The target is the tail terminator protein: MMTIEDIKDMLYKKATAVFPGMPTYKDKHPTYKKKHVPERIVVNVLGMTNTPWSKGYANVNIFVPYDPNVNYPAPNSARLNEIQKIAEKAFFKGYFEYEGHKGTYTIDELSTEEDPETDSYFVNVRLFFKVANFKLR

The starting minibinder is: SLSKAERQRRAYIKFAEEIAADLLDLIRDKERKIAEGKGDDDDRAPLADMRELRRIVRRKNAEARAQ

Folding the sequences together gives this model.
Amino acid sequence: MMTIEDIKDMLYKKATAVFPGMPTYKDKHPTYKKKHVPERIVVNVLGMTNTPWSKGYANVNIFVPYDPNVNYPAPNSARLNEIQKIAEKAFFKGYFEYEGHKGTYTIDELSTEEDPETDSYFVNVRLFFKVANFKLR
Amino acid sequence: SLSKAERQRRAYIKFAEEIAADLLDLIRDKERKIAEGKGDDDDRAPLADMRELRRIVRRKNAEARAQ
Repeated sequence: MMTIEDIKDMLYKKATAVFPGMPTYKDKHPTYKKKHVPERIVVNVLGMTNTPWSKGYANVNIFVPYDPNVNYPAPNSARLNEIQKIAEKAFFKGYFEYEGHKGTYTIDELSTEEDPETDSYFVNVRLFFKVANFKLR
Repeated sequence: SLSKAERQRRAYIKFAEEIAADLLDLIRDKERKIAEGKGDDDDRAPLADMRELRRIVRRKNAEARAQ
């Protein structure tokens, strides 16, 4: 049976592959000094039920610092748009195998949200995952 | 009203149908890429795995429906 940590690891691997070179973290990213915040990804799992199926919701959050060309906290709209298009294509619907567990995920919801504590907006890719947790033999 | 066991059986069937539908869409997408000459080894290997999983899921679904 696949665990919450297995789902995080599977999504971490996928996110790293989709955005090579962008730092990816499970649950929390490091603390940053305010004006030196990088693009980064945080993956988490909101919860999981296992009866009769393993299923649940997860987030892939892709953070983009504020627009550097204005003097107020505004979204970097061009970069956020580019990020969303990449993420939609990569996560729209997928098959996964991780440590012998197999399943699918789909995008449940996409949004753009502000994280003012890190002077960033992020694309929230909310996934609905389903794991084939019956015996496959 | 439906029993707990019958609600669980219906939920099982619904999820089997959903996973099978997801896999069919993914299979067709990769088949299209390969037919257009855009597929590679990363497309072909998952395709075989997805086909097998879908077959198993559909068999399990048929078994559950026959109960």

Nothing here has been measured: every structure and every effect on binding is a model's prediction.

Should Y12M+D25T+L26R bind worse than the incumbent, the best design so far and at present the starting one? Binder Y12 touches target P52 and W53, D25 forms a salt bridge with target K93, and L26 rests against target K93, G94 and Y95.

Prediction: Yes, far worse, and the variant cannot be placed reliably on the target. Removing an acid and adding an arginine beside target K93 may turn attraction into repulsion, though no change is tested alone.

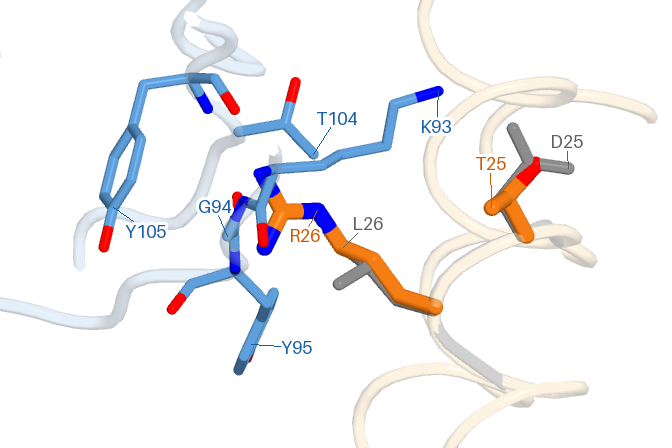
D25T and L26R laid onto the incumbent's pose near target K93 and Y95, with old side chains gray, new ones orange and target residues blue. Only one of the repeated predictions is pictured each time, with dashes for its possible hydrogen bonds; only those that persist from model to model count as bonds in the text.

Is F15Q+A16M+M50F tolerated without loss of affinity? Binder F15 lies against target W53, K55, F128 and K130, A16 against target W53, and M50 against target Y95.

Prediction: No, much affinity is lost, and no convincing complex forms. The bulkier residues at 16 and 50 may crowd the target's rings, or the F15 ring may be missed.

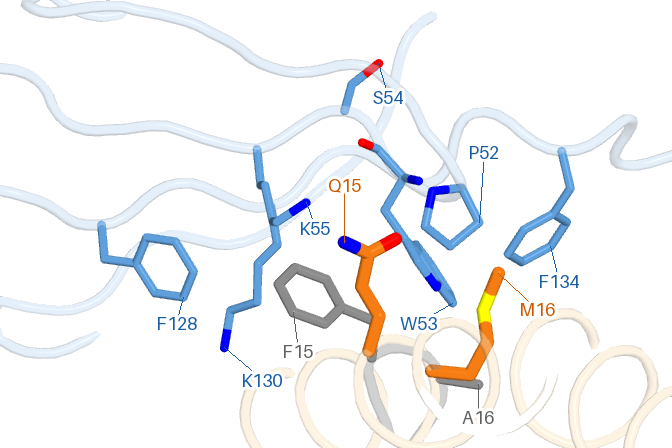
F15Q and A16M laid onto the incumbent's pose near target W53, K55 and F128.

If we introduce D22H+L53Q+V57F, should the binder improve? Its D22 forms salt bridges with target K93 and K130 and a hydrogen bond to target T104. Its L53 touches target K102 and A132, and its V57 meets target F134.

Prediction: No, expect a steep decline, with no dependable binding geometry. Losing the negative charge between two lysines is a plausible cause, but the other changes may contribute.

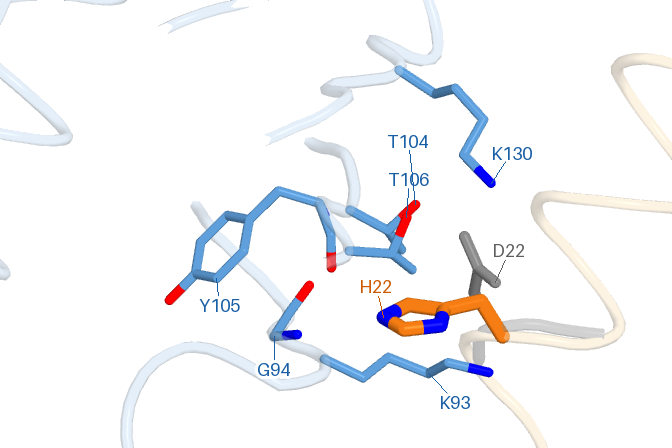
D22H laid onto the incumbent's pose near target K93, T104 and K130.

Would L23A+V57L+K60Y count as affinity-maturing? Binder L23 sits against target Y95 and T104, while V57 and K60, on the binder's second helix, touch target F134.

Prediction: No, it erodes affinity. Binder L57 and Y60 reach target W53, but Y60 leaves target F134, and A23 only grazes target T104. The new contacts probably fail to repay the lost packing.

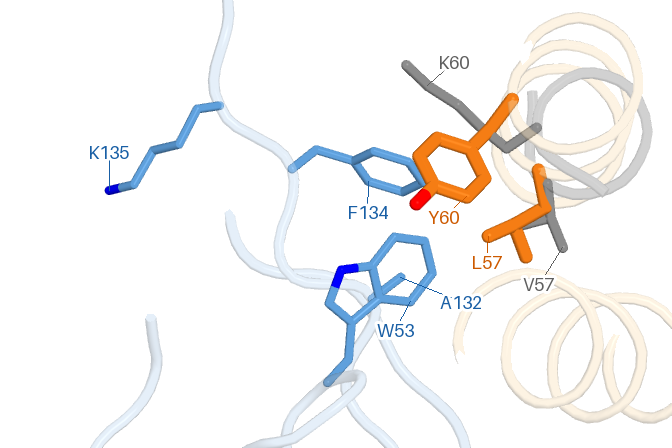
V57L and K60Y beside target W53 and F134.

Should F15Q alone bind worse than the incumbent? It removes the ring that contacts target W53, K55, F128 and K130.

Prediction: No, about the same, so the incumbent stays. Glutamine still touches target W53 and K55 and adds a hydrogen bond to the backbone of target S54, which may offset the missing ring. The earlier collapse of F15Q+A16M+M50F therefore probably involves A16M, M50F or their combination with F15Q.

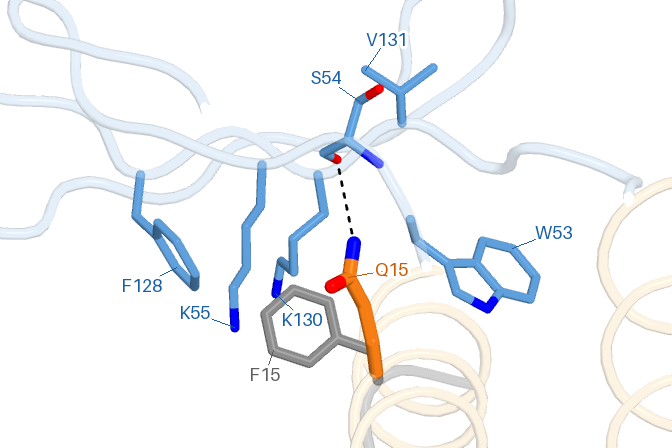
F15Q beside target W53, S54 and K55.

Is P46E tolerated without loss of affinity? Binder P46, in the second helix, has no lasting contact with the target.

Prediction: Yes, and affinity even improves, making this variant the incumbent. Binder E46 rests against target Y95, and nearby binder D49 gains a hydrogen bond to that tyrosine and a salt bridge with target K102. Proline lacks the backbone NH used in helical hydrogen bonds, so replacing it may settle the helix as well as adding reach.

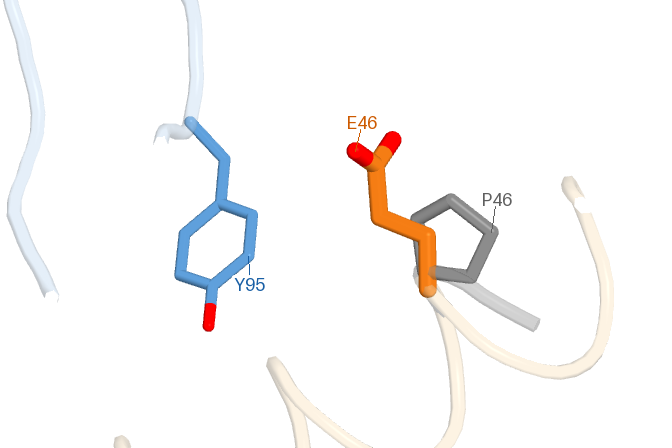
P46E beside target Y95.

If we introduce I19M+E46D+D49H, should we expect improvement? Binder I19 touches target W53, K130 and A132, E46 touches target Y95, and D49 bonds with target Y95 and K102.

Prediction: No, expect a decline. Binder M19 adds contact with target V131, but the shorter D46 falls out of reach, H49 loses the hydrogen bond and salt bridge, and L23 slips off target Y95. A looser hold around that tyrosine seems the likeliest cost.

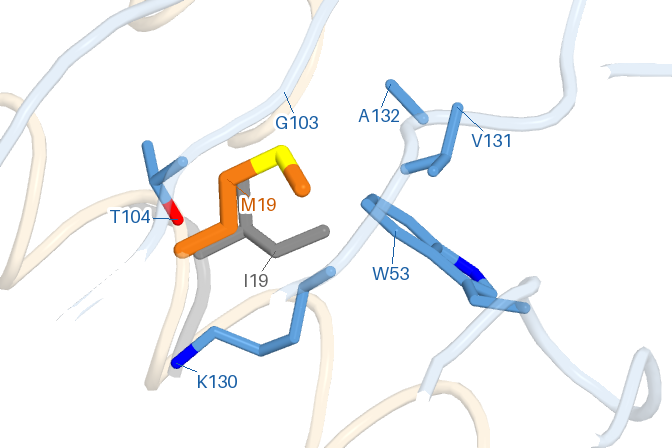
I19M among target W53, K130, V131 and A132.

Would D49E be an affinity-maturing change? Binder D49 hydrogen-bonds to target Y95 and pairs with the charge of target K102.

Prediction: No, affinity stays flat, and the change is not kept. Glutamate retains the hydrogen bond but gives up the salt bridge, which suggests that this charge pair is dispensable.

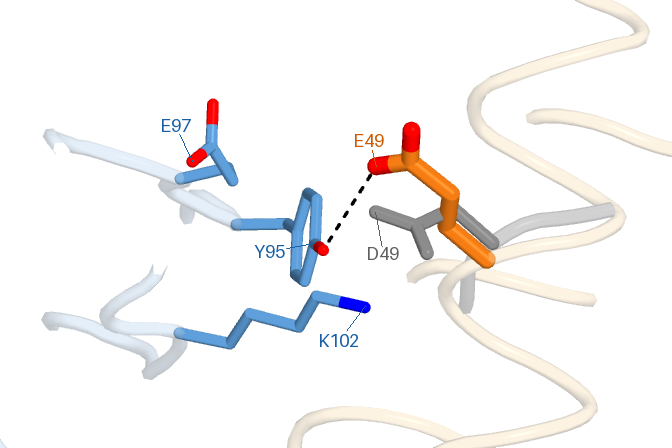
D49E near target Y95, E97 and K102.

Should the I19S variant bind worse than the incumbent? Binder I19, in the first helix, nestles among target W53, K130 and A132.

Prediction: Yes, far worse, and the model finds no trustworthy way to dock it. Small, polar serine probably leaves a gap where isoleucine buries nonpolar surface. Since the change comes alone, it marks position 19 as a likely anchor.

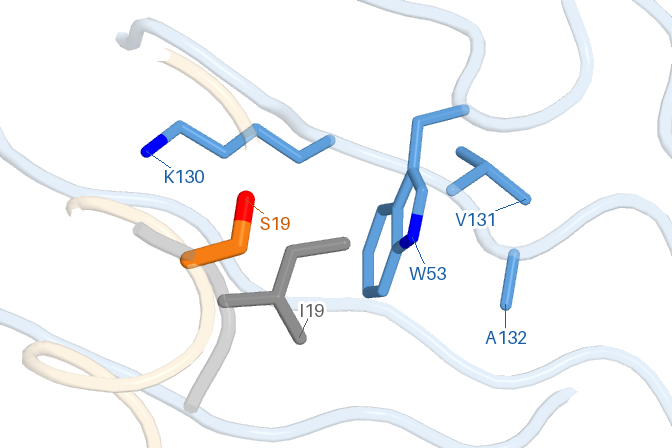
I19S near target W53, K130 and A132.

Is Y12F+I19L+R28E tolerated without loss of affinity? Binder Y12 touches target P52 and W53, I19 touches target W53, K130 and A132, and R28 has no regular partner on the target.

Prediction: Yes, and affinity rises, so these changes join P46E in the new incumbent. Binder F12 now meets target W53 and F134, L19 trades target W53 for T104, and binder L53 reaches target L136. Binder E28 stays out of contact. A better hydrophobic fit is plausible, though no single change can take the credit.

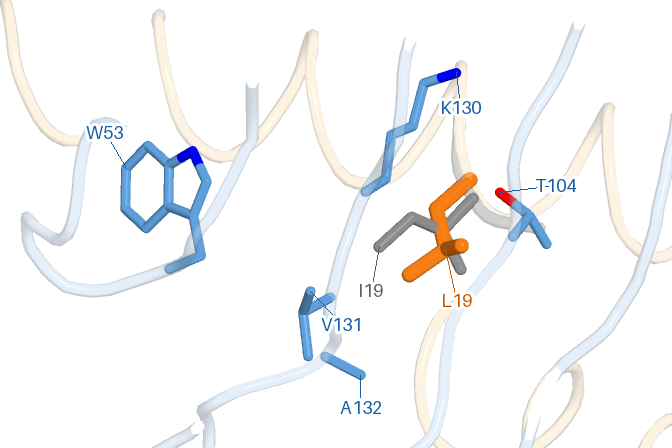
I19L among target W53, T104, K130 and A132.

If we introduce M50I+I56W+V57L, should the binder improve? Its M50, I56 and V57 touch target Y95, L136 and F134, respectively.

Prediction: No, expect a large decline. The tryptophan spreads over target F134, L136 and R137, and the other two keep their partners, but binder F15, L19 and K60 lose touch with target K55, A132 and F134, respectively. Extra bulk against this target loop may lever the binder out of position.

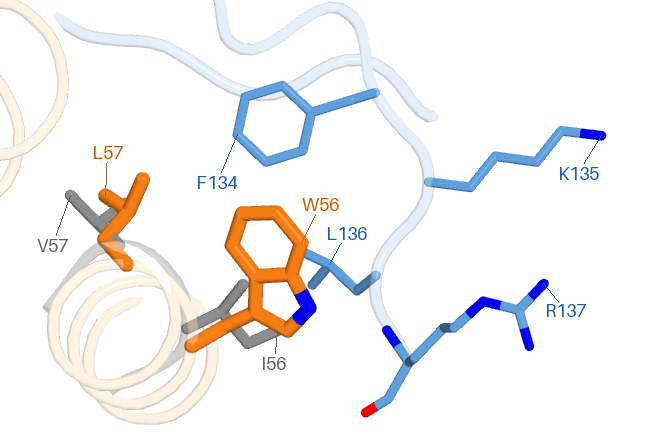
I56W and V57L beside target F134, L136 and R137.

Would L23H+V57F+R59W mature affinity? Binder L23 contacts target Y95 and T104, V57 contacts target F134, and R59 just brushes target R137.

Prediction: No, it erodes affinity severely, leaving no credible pose. A polar ring may fit poorly in the leucine's place. V57F also appears in an earlier variant that collapses, but neither case isolates it.

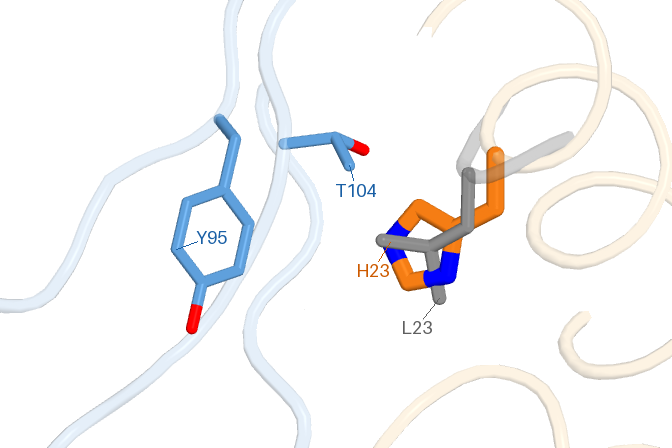
L23H laid onto the incumbent's pose near target Y95 and T104.

Should K30A+D40S+R65K bind worse than the incumbent? These binder residues sit in the first helix, the loop and the second helix, and none consistently touches the target.

Prediction: No, about the same, and the incumbent stays. The replacements also remain clear of the target, which probably explains the indifference.

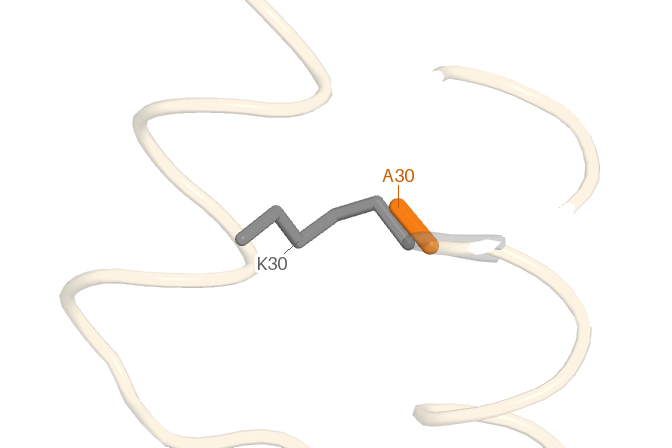
K30A, with no target residue close enough to draw.

Is L23A+L26K+I56V tolerated without loss of affinity? Binder L23 meets target Y95 and T104, L26 covers target K93, G94 and Y95, and I56 touches target L136.

Prediction: No, affinity drops sharply, and the binder's placement becomes uncertain. Removing both leucines probably strips the packing around target Y95, while the new lysine may repel target K93.

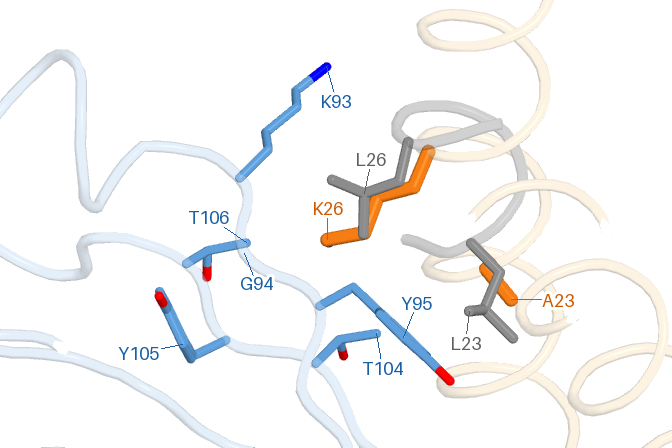
L23A and L26K near target K93, Y95 and T104.

If we introduce D22Y, should we expect tighter binding? Binder D22 bridges target K93 and K130 and hydrogen-bonds to target T104.

Prediction: No, expect much weaker binding, without a well-defined complex. Tyrosine is neutral and much larger, so it likely both forfeits the salt bridges and crowds the site.

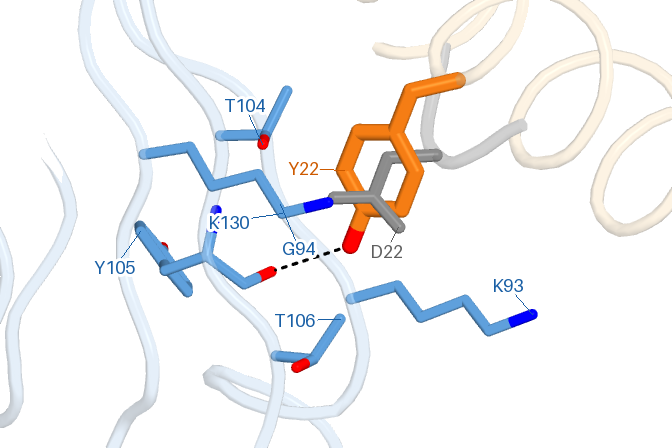
D22Y near target K93, T104 and K130.

Would F15V+E18D+L23M count as affinity-maturing? Binder F15 touches target W53, K55 and K130, E18 leans on that same K130, and L23 contacts target Y95 and T104.

Prediction: No, it erodes affinity badly. Binder M23 keeps the leucine's partners, but V15 and L19 no longer touch target K130, and D18 scarcely reaches it. Shortening two side chains together may leave that lysine poorly enclosed.

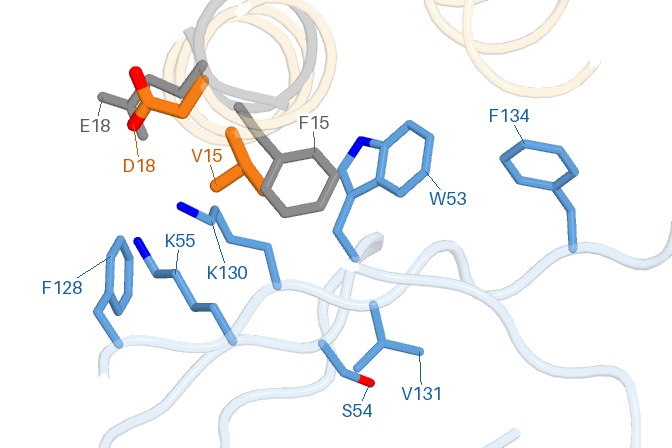
F15V and E18D near target W53, K55 and K130.

Should F15W+D22A+I56Q bind worse than the incumbent? Binder F15 rests on target W53, K55 and K130, D22 bonds with target K93, T104 and K130, and I56 meets target L136.

Prediction: Yes, worse. Binder W15 extends to target V131, A132 and F134 and hydrogen-bonds to the backbone of target S54, while Q56 keeps its partner. Binder A22 touches only target T104. Its lost bonds probably outweigh the gains, even though binder E18 and D29 now pair with the two lysines.

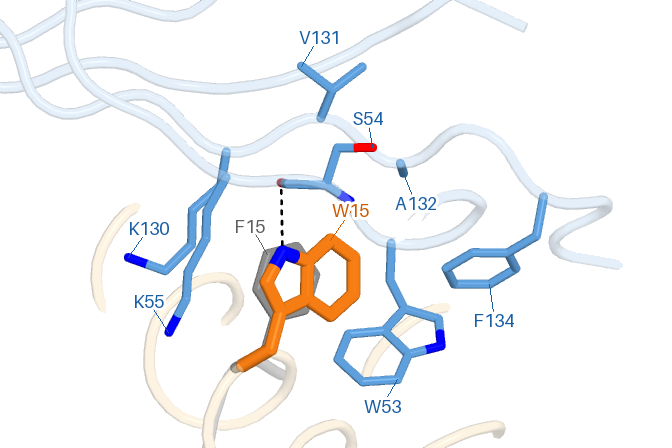
F15W among target W53, S54, K130 and F134.

Is D22E tolerated without loss of affinity? It lengthens the acid that links target K93, T104 and K130 by one carbon.

Prediction: No, affinity is lost. Glutamate holds target T104 and K130 but releases target K93, which pairs with binder D29 instead. Charge alone appears insufficient, and aspartate's length probably suits the spacing of the lysines.

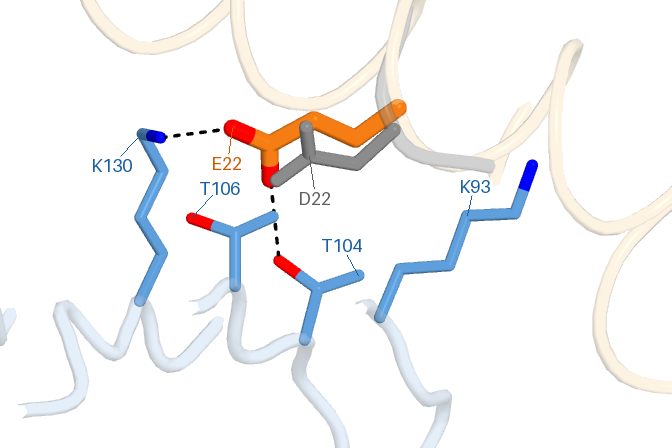
D22E near target K93, T104 and K130.

The best design overall carries Y12F+I19L+R28E+P46E and is predicted to bind far better than the start: SLSKAERQRRAFIKFAEELAADLLDLIEDKERKIAEGKGDDDDRAELADMRELRRIVRRKNAEARAQ

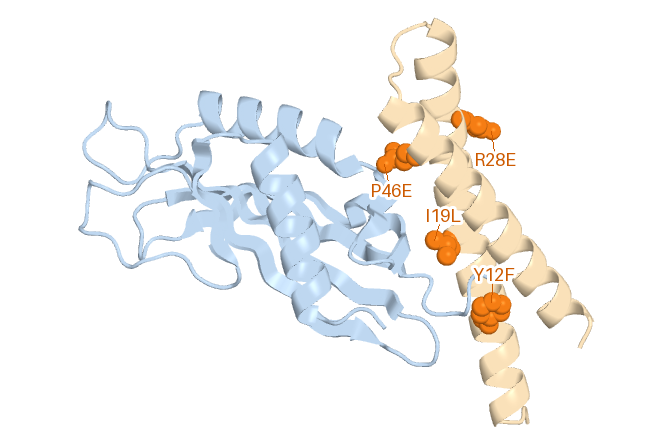
The final complex, with the target pale blue, the binder pale orange and side chains that differ from the start as orange spheres.

What does this target want from a binder? On the first helix, the predictions favor aspartate at 22, between target K93 and K130, and a hydrophobic residue such as leucine or isoleucine at 19. Single changes support the importance of both positions. Combined changes suggest keeping leucines at 23 and 26 against target Y95, and phenylalanine at 12 against target W53 and F134. Position 15 accepts phenylalanine or glutamine.

On the second helix, the predictions favor glutamate over proline at 46 and either acid at 49, both facing target Y95, with moderately sized hydrophobic residues at 53, 56 and 57 along target F134 and L136. They argue against serine at 19 and against lengthening or neutralizing binder D22. Less certainly, they disfavor positive charge at 26, shortening 15 and 18 together, and large aromatic rings at 56 or 57.